Recognition of an Arm DNA-binding domain by an antibody Fv

The surface covered by the antibody combines hydrophobic side chains from a strand and short helical stretches with exposed acidic residues and a lysine-bearing loop. It belongs to an Arm DNA-binding domain-containing protein from Phocaeicola sartorii. All structures and outcomes described here are computed predictions, and none is a laboratory measurement.

Target sequence: MATVNFYLDTRRAKANNKYPIKLRIQHESKLLLSTGFDSTIEAWDGSCYNKKEPNYKYKNAALRNIFVAVEN

Starting Fv: VH: QVQLQQSGAELVRPGTSVKVSCKASGYTFTDYAMQWIKQRPGQGLEWIGVIYLSNGDTDYNANFKGKATLTADKSSSIVYMQLSSLTSDDSAVYFCARRSVETGNALAYWGQGTTLTVSS VL: DVVMTQTPLSLPVSLGDQASISCSSSQSLDGFEGPGKLHWYLQKPGQSPKLLIYKVSDRASGVPDRFSGSGSGTYFTLKISRVEAEDLGVYFCSQSRNGRYTFGGGTKLEIK

Structure prediction before any mutation:
Amino acid sequence: MATVNFYLDTRRAKANNKYPIKLRIQHESKLLLSTGFDSTIEAWDGSCYNKKEPNYKYKNAALRNIFVAVEN
Amino acid sequence: QVQLQQSGAELVRPGTSVKVSCKASGYTFTDYAMQWIKQRPGQGLEWIGVIYLSNGDTDYNANFKGKATLTADKSSSIVYMQLSSLTSDDSAVYFCARRSVETGNALAYWGQGTTLTVSS
Amino acid sequence: DVVMTQTPLSLPVSLGDQASISCSSSQSLDGFEGPGKLHWYLQKPGQSPKLLIYKVSDRASGVPDRFSGSGSGTYFTLKISRVEAEDLGVYFCSQSRNGRYTFGGGTKLEIK
Repeated sequence: MATVNFYLDTRRAKANNKYPIKLRIQHESKLLLSTGFDSTIEAWDGSCYNKKEPNYKYKNAALRNIFVAVEN
Repeated sequence: QVQLQQSGAELVRPGTSVKVSCKASGYTFTDYAMQWIKQRPGQGLEWIGVIYLSNGDTDYNANFKGKATLTADKSSSIVYMQLSSLTSDDSAVYFCARRSVETGNALAYWGQGTTLTVSS
Repeated sequence: DVVMTQTPLSLPVSLGDQASISCSSSQSLDGFEGPGKLHWYLQKPGQSPKLLIYKVSDRASGVPDRFSGSGSGTYFTLKISRVEAEDLGVYFCSQSRNGRYTFGGGTKLEIK
């Protein structure tokens, strides 16, 4: 069974203290995909954007669509 | 080392206000929001609210709107919580707490607590 | 608000016993945002709560492997395989959906 989660990649900051949000897919081996989204540490709660992020509901819906597409 | 050092115990009268502090060190202050938690004697934990330190935005538990006000001083890395119109129900230990990146929004770091006693 | 209910309220044990604490939520914690939002804390007498288990089953730094968490949906369990004196105190479960925290009422682990 594959496991899929988003994570904030804090190894390397982009600009304005933003870090890329990656999609991790783990089955027998690990696959990391860029999502095209980024976040500050403060605006990311470990699995999704919190209320600090502008338009967080829309952005979380977009991330959920990515998650569902990969799961299938 | 992340440290959250809270101000000392307070003994106050009903109807007054009190301001308690949480000094943060060991990390970039504006990178993490600060949560506040209430614990009455022999009772569970109740979330008060959060302050986002990049810009001072706040979000409160409905039970604490009008009771608690969260502010911060970025230059000193101190978060403040003011409690107004104090009653005996406000007697409790109050904690500041913060998440870490690894733990999601679980509260990985806690201050030592500030005991507030409201007595006539 | 998501209501968290813990059982039992008090759990008397002998040292070396297994212990099991249950936590239920009024709403499912499943979903893309869900299971990562259930956490366990231990509060020893006179101390602040300390994070024990996060995201249902992940042990916080320094937490021995005799602690394990499990569950999904609305039902979660914390197990201690062999209780030691340092494990005594009050255990709280917590949910953190939408950045708003609610906590179980606590379970006091104490000597028989």

Residues are numbered sequentially along each chain, not by an antibody numbering scheme. In the starting model, the heavy chain surrounds target I41 and E42 and reaches target K51 and K52. Light-chain CDR-L1 covers target F6, R64 and F67 and pairs a lysine with target D45. This Fv is the current lead at the outset, and each design is built on and compared with the lead of the moment.

Design 1. With heavy-chain S54→G and G104→N and light-chain E33→F, predicted binding is much weaker. In the lead, heavy-chain S54 in CDR-H2 hydrogen-bonds to target E42 and K52, heavy-chain G104 in CDR-H3 grazes target D45 and G46, and light-chain E33 in CDR-L1 rests against target C48. The variant cannot be placed reliably on the target. Losing the serine hydroxyl may matter, but the three substitutions cannot be separated here.

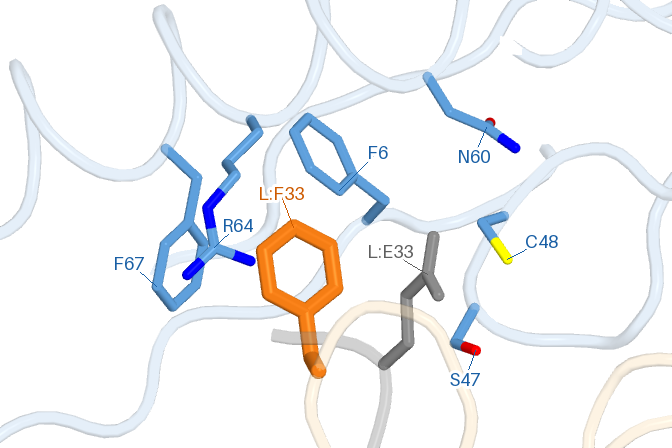
Light-chain E33→F near target F6, S47, C48 and F67, with the old side chain in gray, the new one in orange and target residues in blue. In every panel, a dashed line is a polar contact in that particular model; the discussion ignores those that don't recur across predictions.

Design 2. Heavy-chain Y32→E together with light-chain F32→I makes predicted affinity fall sharply. The CDR-H1 tyrosine lies against target I41, and the CDR-L1 phenylalanine against target F6, R64 and F67. No dependable binding arrangement emerges without them. A charge beside isoleucine and a smaller side chain in an aromatic patch are both plausible liabilities. The substitutions are dropped.

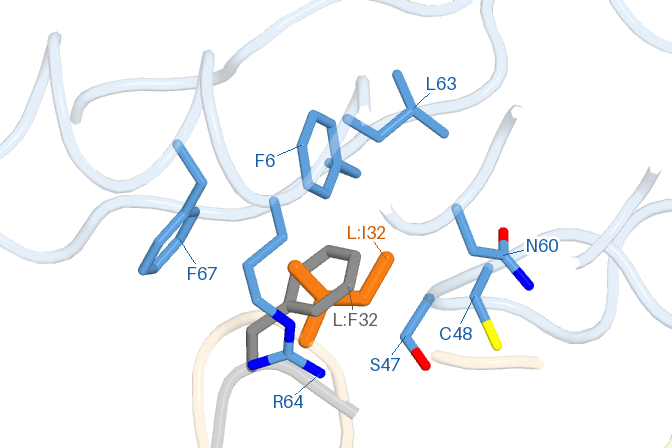
Light-chain F32→I among target F6, L63, R64 and F67.

Design 3. Carrying heavy-chain G104→N alone, the Fv is predicted to bind worse. The glycine only brushes target D45 and G46, yet replacing it leaves the placement of the antibody uncertain. Glycine may give CDR-H3 a backbone shape or a close approach that asparagine supports less well. This substitution could explain part of the larger loss in design 1.

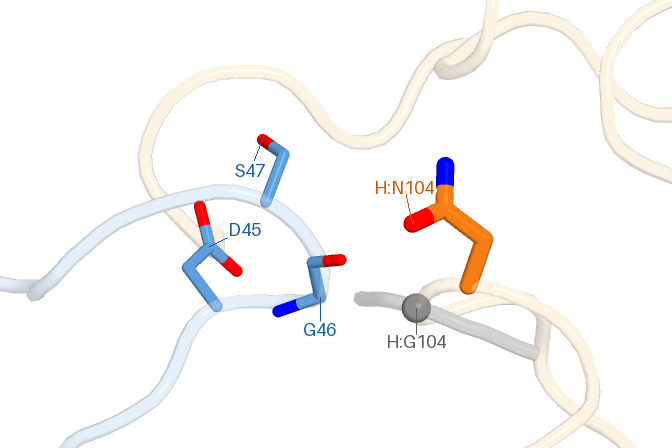
Heavy-chain G104→N beside target D45, G46 and S47.

Design 4. When heavy-chain A33→G is combined with Y52→R, the modelled interface deteriorates severely. A33 in CDR-H1 makes only slight contact with target E42, whereas the Y52 ring in CDR-H2 lies against both target E42 and K52. The variant yields no trustworthy complex. Arginine could pair with the glutamate, but it also brings positive charge toward the lysine and removes a flat packing surface. The glycine may add to the loss by loosening its loop.

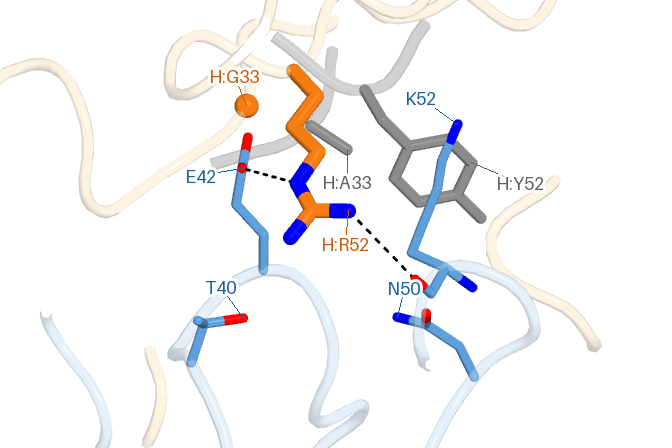
Heavy-chain Y52→R and A33→G near target T40, E42, N50 and K52.

Design 5. Predicted affinity rises with heavy-chain L53→I and N55→D. Both sit in CDR-H2. Isoleucine keeps the backbone hydrogen bond that leucine makes to target E42, while aspartate turns a glancing contact with target K52 into a salt bridge. Nearby, heavy-chain Y52 gains contact with target K51, and the salt bridge to that lysine passes from heavy-chain D59 to D57. Better charge complementarity is the likeliest explanation, although neither substitution is tested alone. This design becomes the current lead.

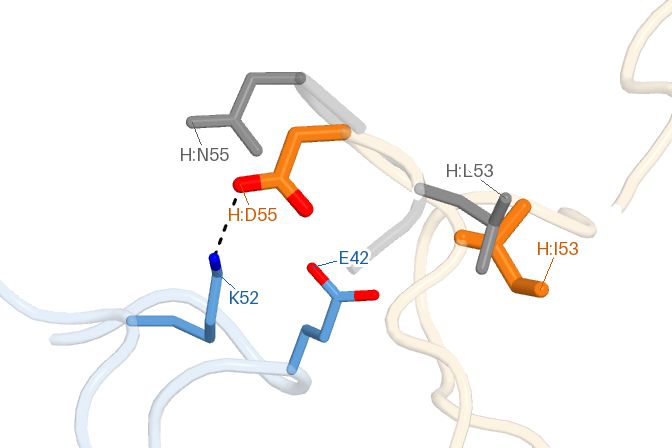
Heavy-chain L53→I and N55→D with target E42 and K52.

Design 6. Heavy-chain D57→G, D59→E and R99→I give weaker predicted binding. In CDR-H2, glycine gives up the salt bridges from D57 to target K51 and K52, and position 59 stays at the fringe of K51 with either acid. In CDR-H3, R99 hydrogen-bonds to the backbone of target I41 and W44, whereas the isoleucine side chain has no donor and merely skims W44. Heavy-chain Y52 also loses contact with target K51. Either set of lost polar bonds could account for the result.

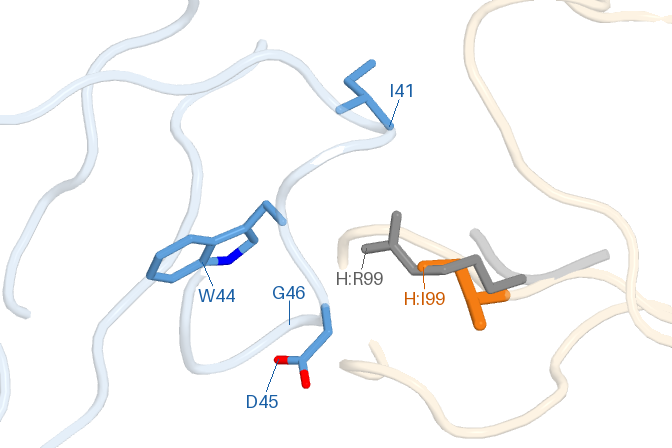
Heavy-chain R99→I near target I41, W44, D45 and G46.

Design 7. The heavy-chain pair D57→Y and T58→W is predicted to bind worse. Tyrosine lies against target K51 and K52 but cannot replace the aspartate's salt bridges. Tryptophan makes no lasting contact, and the backbone hydrogen bond from position 58 to target K51 disappears. That lysine regains heavy-chain D59 as a partner, but it loses heavy-chain Y52 and comes close to the like charge of light-chain R100. Aromatic bulk here appears to be a poor exchange for charge pairing, and the current lead stands.

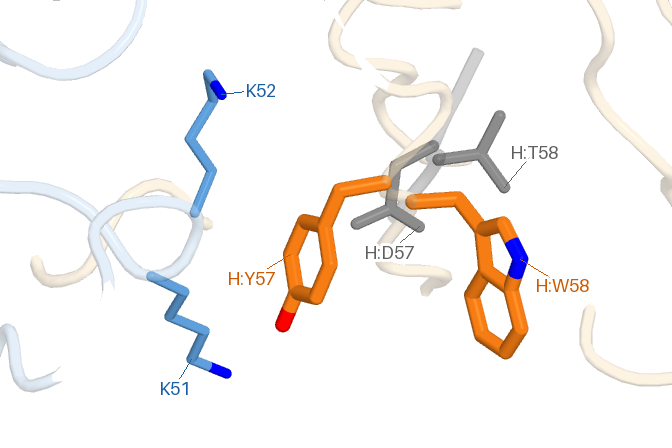
Heavy-chain D57→Y and T58→W beside target K51 and K52.

Design 8. With the single heavy-chain substitution D31→E, the modelled interface improves. The CDR-H1 aspartate engages target E42 through a backbone-to-backbone hydrogen bond. Glutamate, one methylene longer, instead lies against target N17, Y19 and I41 and hydrogen-bonds to Y19. Heavy-chain A33 gains a backbone hydrogen bond to target E42, and heavy-chain V101 reaches target L8. Target K51 trades heavy-chain Y52 and D57 for D59, and a salt bridge from light-chain E33 to target R64 is lost. Since the charge is unchanged, the benefit probably comes from reach and the accompanying adjustments. The design is now the current lead.

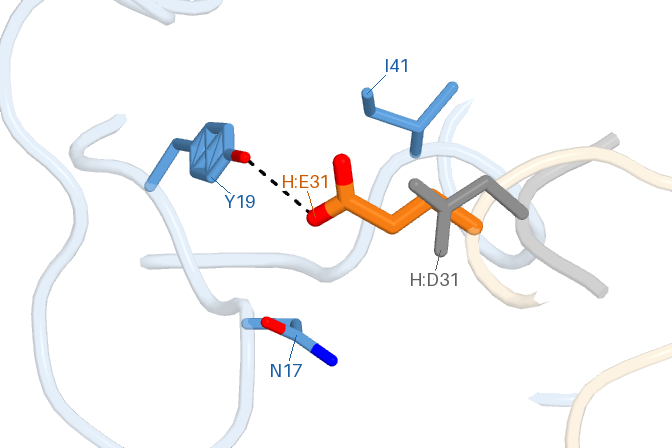
Heavy-chain D31→E with target N17, Y19 and I41.

Design 9. After heavy-chain E31→R, D57→E and R99→Q, predicted affinity falls steeply. R31 hydrogen-bonds to target N17 and Y19 but lacks the glutamate's packing against those residues and I41. E57 preserves the salt bridge to target K52. Q99 loses the arginine's bonds to the backbone of target I41 and W44 and only grazes I41. Heavy-chain A33 also loses its bond to target E42, and a new backbone hydrogen bond from light-chain N98 to target D45 does not make up the difference. The contacts point to positions 31 and 99 without deciding between them.

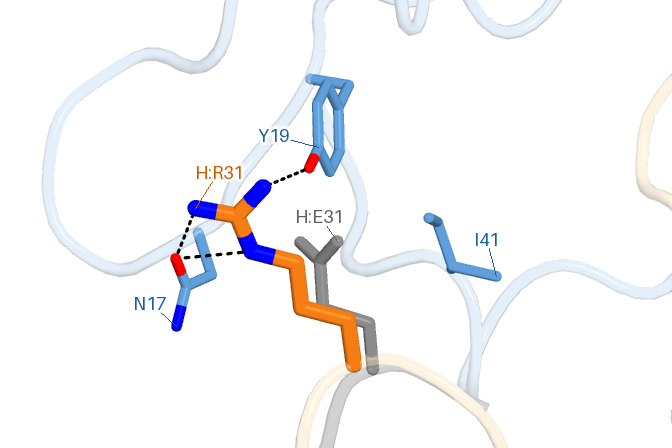
Heavy-chain E31→R with target N17, Y19 and I41.

Design 10. Heavy-chain G104→N, now made on the current lead, gives weaker predicted binding. This time the complex is defined, and the asparagine just brushes target G46, where glycine brushes both D45 and G46. Light-chain E33 and K37 gain contacts along target D45 to S47, while heavy-chain V101 loses target L8. Asparagine offers little itself and may shift CDR-H3 away from a useful hydrophobic contact. As in design 3, the predictions favor glycine.

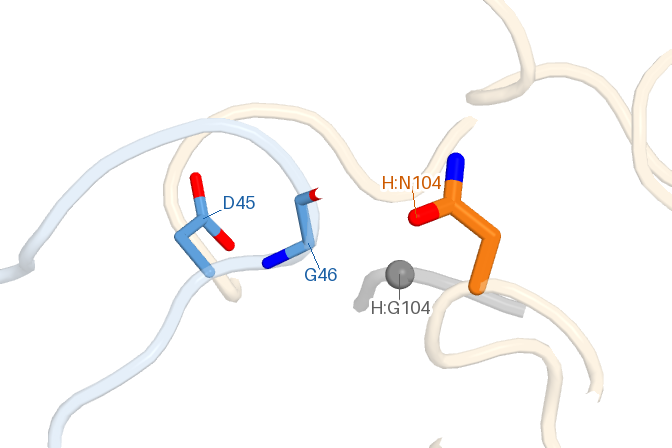
Heavy-chain G104→N beside target D45 and G46.

Design 11. Heavy-chain Y52→N, D57→T and R99→Y together are predicted to bind far worse. They replace the ring lying against target E42 and K52, an acid paired with K52, and the arginine bonded to the backbone of target I41 and W44. The antibody has no well-defined position afterward, so its new contacts cannot be read. Removing several supports at once is a plausible cause, and none of the substitutions is kept.

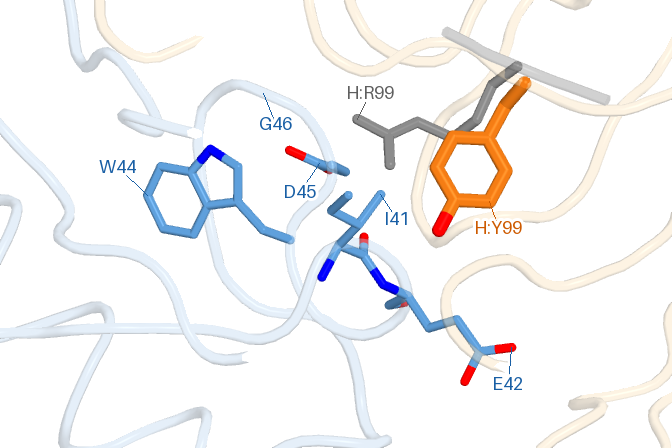
Heavy-chain R99→Y near target I41, E42, W44 and D45, with the variant laid onto the earlier design's pose.

Design 12. Heavy-chain A33→T with light-chain P35→F and K37→N leaves predicted binding essentially unchanged. Threonine rests against target E42 in place of the alanine's backbone hydrogen bond. In CDR-L1, phenylalanine skims target V4 and S47 where proline has no steady partner, and asparagine gives up the salt bridge to target D45 for a faint contact with S47. Heavy-chain N105 gains a hydrogen bond to the target D45 backbone, light-chain E33 pairs with target R64, and target K51 switches from heavy-chain D59 to D57. Gains and losses may cancel, and the current lead is retained.

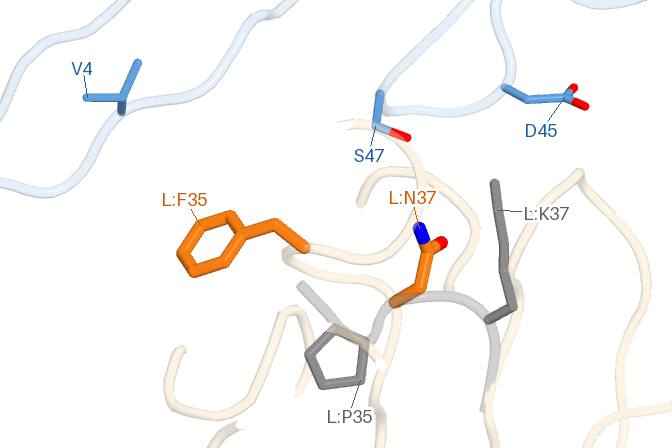
Light-chain K37→N and P35→F near target V4, D45 and S47.

Design 13. With heavy-chain A33→T and light-chain E33→V and K37→N, predicted binding is stronger. Heavy-chain T33 again rests against target E42. Light-chain E33 lies against target S47 and F67 and hydrogen-bonds to the F6 backbone, whereas valine makes packing contact with all three. The salt bridges from light-chain K37 to target D45 and from heavy-chain D59 to target K51 are lost, and light-chain N37 has no steady partner. Comparison with design 12 suggests that a compact nonpolar group suits the two target phenylalanines, although the designs also differ at light-chain position 35. All three substitutions pass into the current lead.

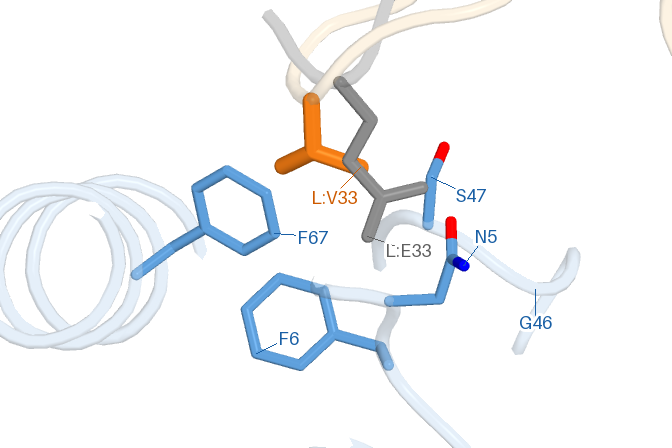
Light-chain E33→V near target F6, S47 and F67.

Design 14. The modelled interface deteriorates with heavy-chain E31→D and light-chain V33→E. Both restore starting residues. The aspartate leaves target N17 and Y19 and returns to the backbone bond with target E42. The glutamate touches target N5, F6, S47 and F67 and bonds to the F6 backbone, but it returns a charge to a largely nonpolar patch. New contacts from heavy-chain Y52 and D57 to target K51, and from heavy-chain R99 to target D45, do not compensate. The result agrees with designs 8 and 13 without apportioning the loss.

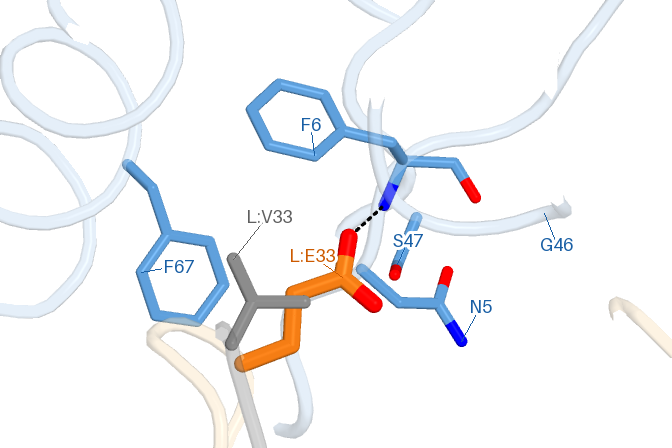
Light-chain V33→E near target N5, F6, S47 and F67.

Design 15. Pairing heavy-chain E31→D with light-chain V33→M, the Fv is predicted to bind worse. Here the aspartate keeps a hydrogen bond to target Y19 and touches I41, but it loses the packing against N17 and Y19. Methionine covers target F6, S47 and F67 just as valine does, and light-chain F32 gains contact with F67. The contacts reveal no clear defect in methionine, and design 8 suggests that the shorter acid accounts for at least part of the decline.

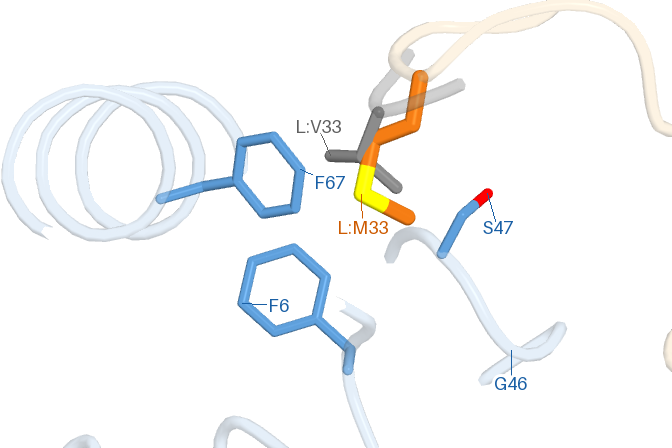
Light-chain V33→M near target F6, S47 and F67.

The best overall is design 13, which carries heavy-chain D31→E, A33→T, L53→I and N55→D and light-chain E33→V and K37→N. It is predicted to bind far better than the starting Fv, and its interface is modelled with confidence.

Final Fv: VH: QVQLQQSGAELVRPGTSVKVSCKASGYTFTEYTMQWIKQRPGQGLEWIGVIYISDGDTDYNANFKGKATLTADKSSSIVYMQLSSLTSDDSAVYFCARRSVETGNALAYWGQGTTLTVSS VL: DVVMTQTPLSLPVSLGDQASISCSSSQSLDGFVGPGNLHWYLQKPGQSPKLLIYKVSDRASGVPDRFSGSGSGTYFTLKISRVEAEDLGVYFCSQSRNGRYTFGGGTKLEIK

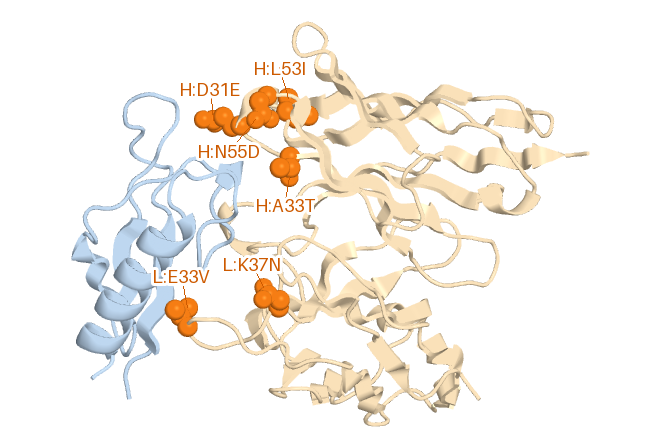
The final complex, with the target in pale blue, the Fv in pale orange and the side chains that differ from the start as orange spheres.

The predictions favor a binder that surrounds target I41 and E42. Heavy-chain Y32 and V101 cover I41, with the valine extending to target L8 and T10, while heavy-chain T33 and Y52 rest against E42 and I53 and S54 hydrogen-bond to it. Heavy-chain R99 supplies a long hydrogen-bond donor for the backbone of target I41 and W44. Every design that replaces it does worse, though each also alters heavy-chain D57.

Around this center, the predictions favor glutamate at heavy-chain 31 to reach target N17 and Y19, and acids at heavy-chain 55 and 57 for target K52. On the light chain they favor an aromatic ring at 32 against target R64 and a compact hydrophobic residue at 33 against target F6 and F67. Salt bridges to target D45 and K51 appear dispensable. The changes to avoid are asparagine in place of heavy-chain G104, a shorter acid at heavy-chain 31 and, on the evidence of combined substitutions, loss of the interface aromatics or of the acidic character of CDR-H2.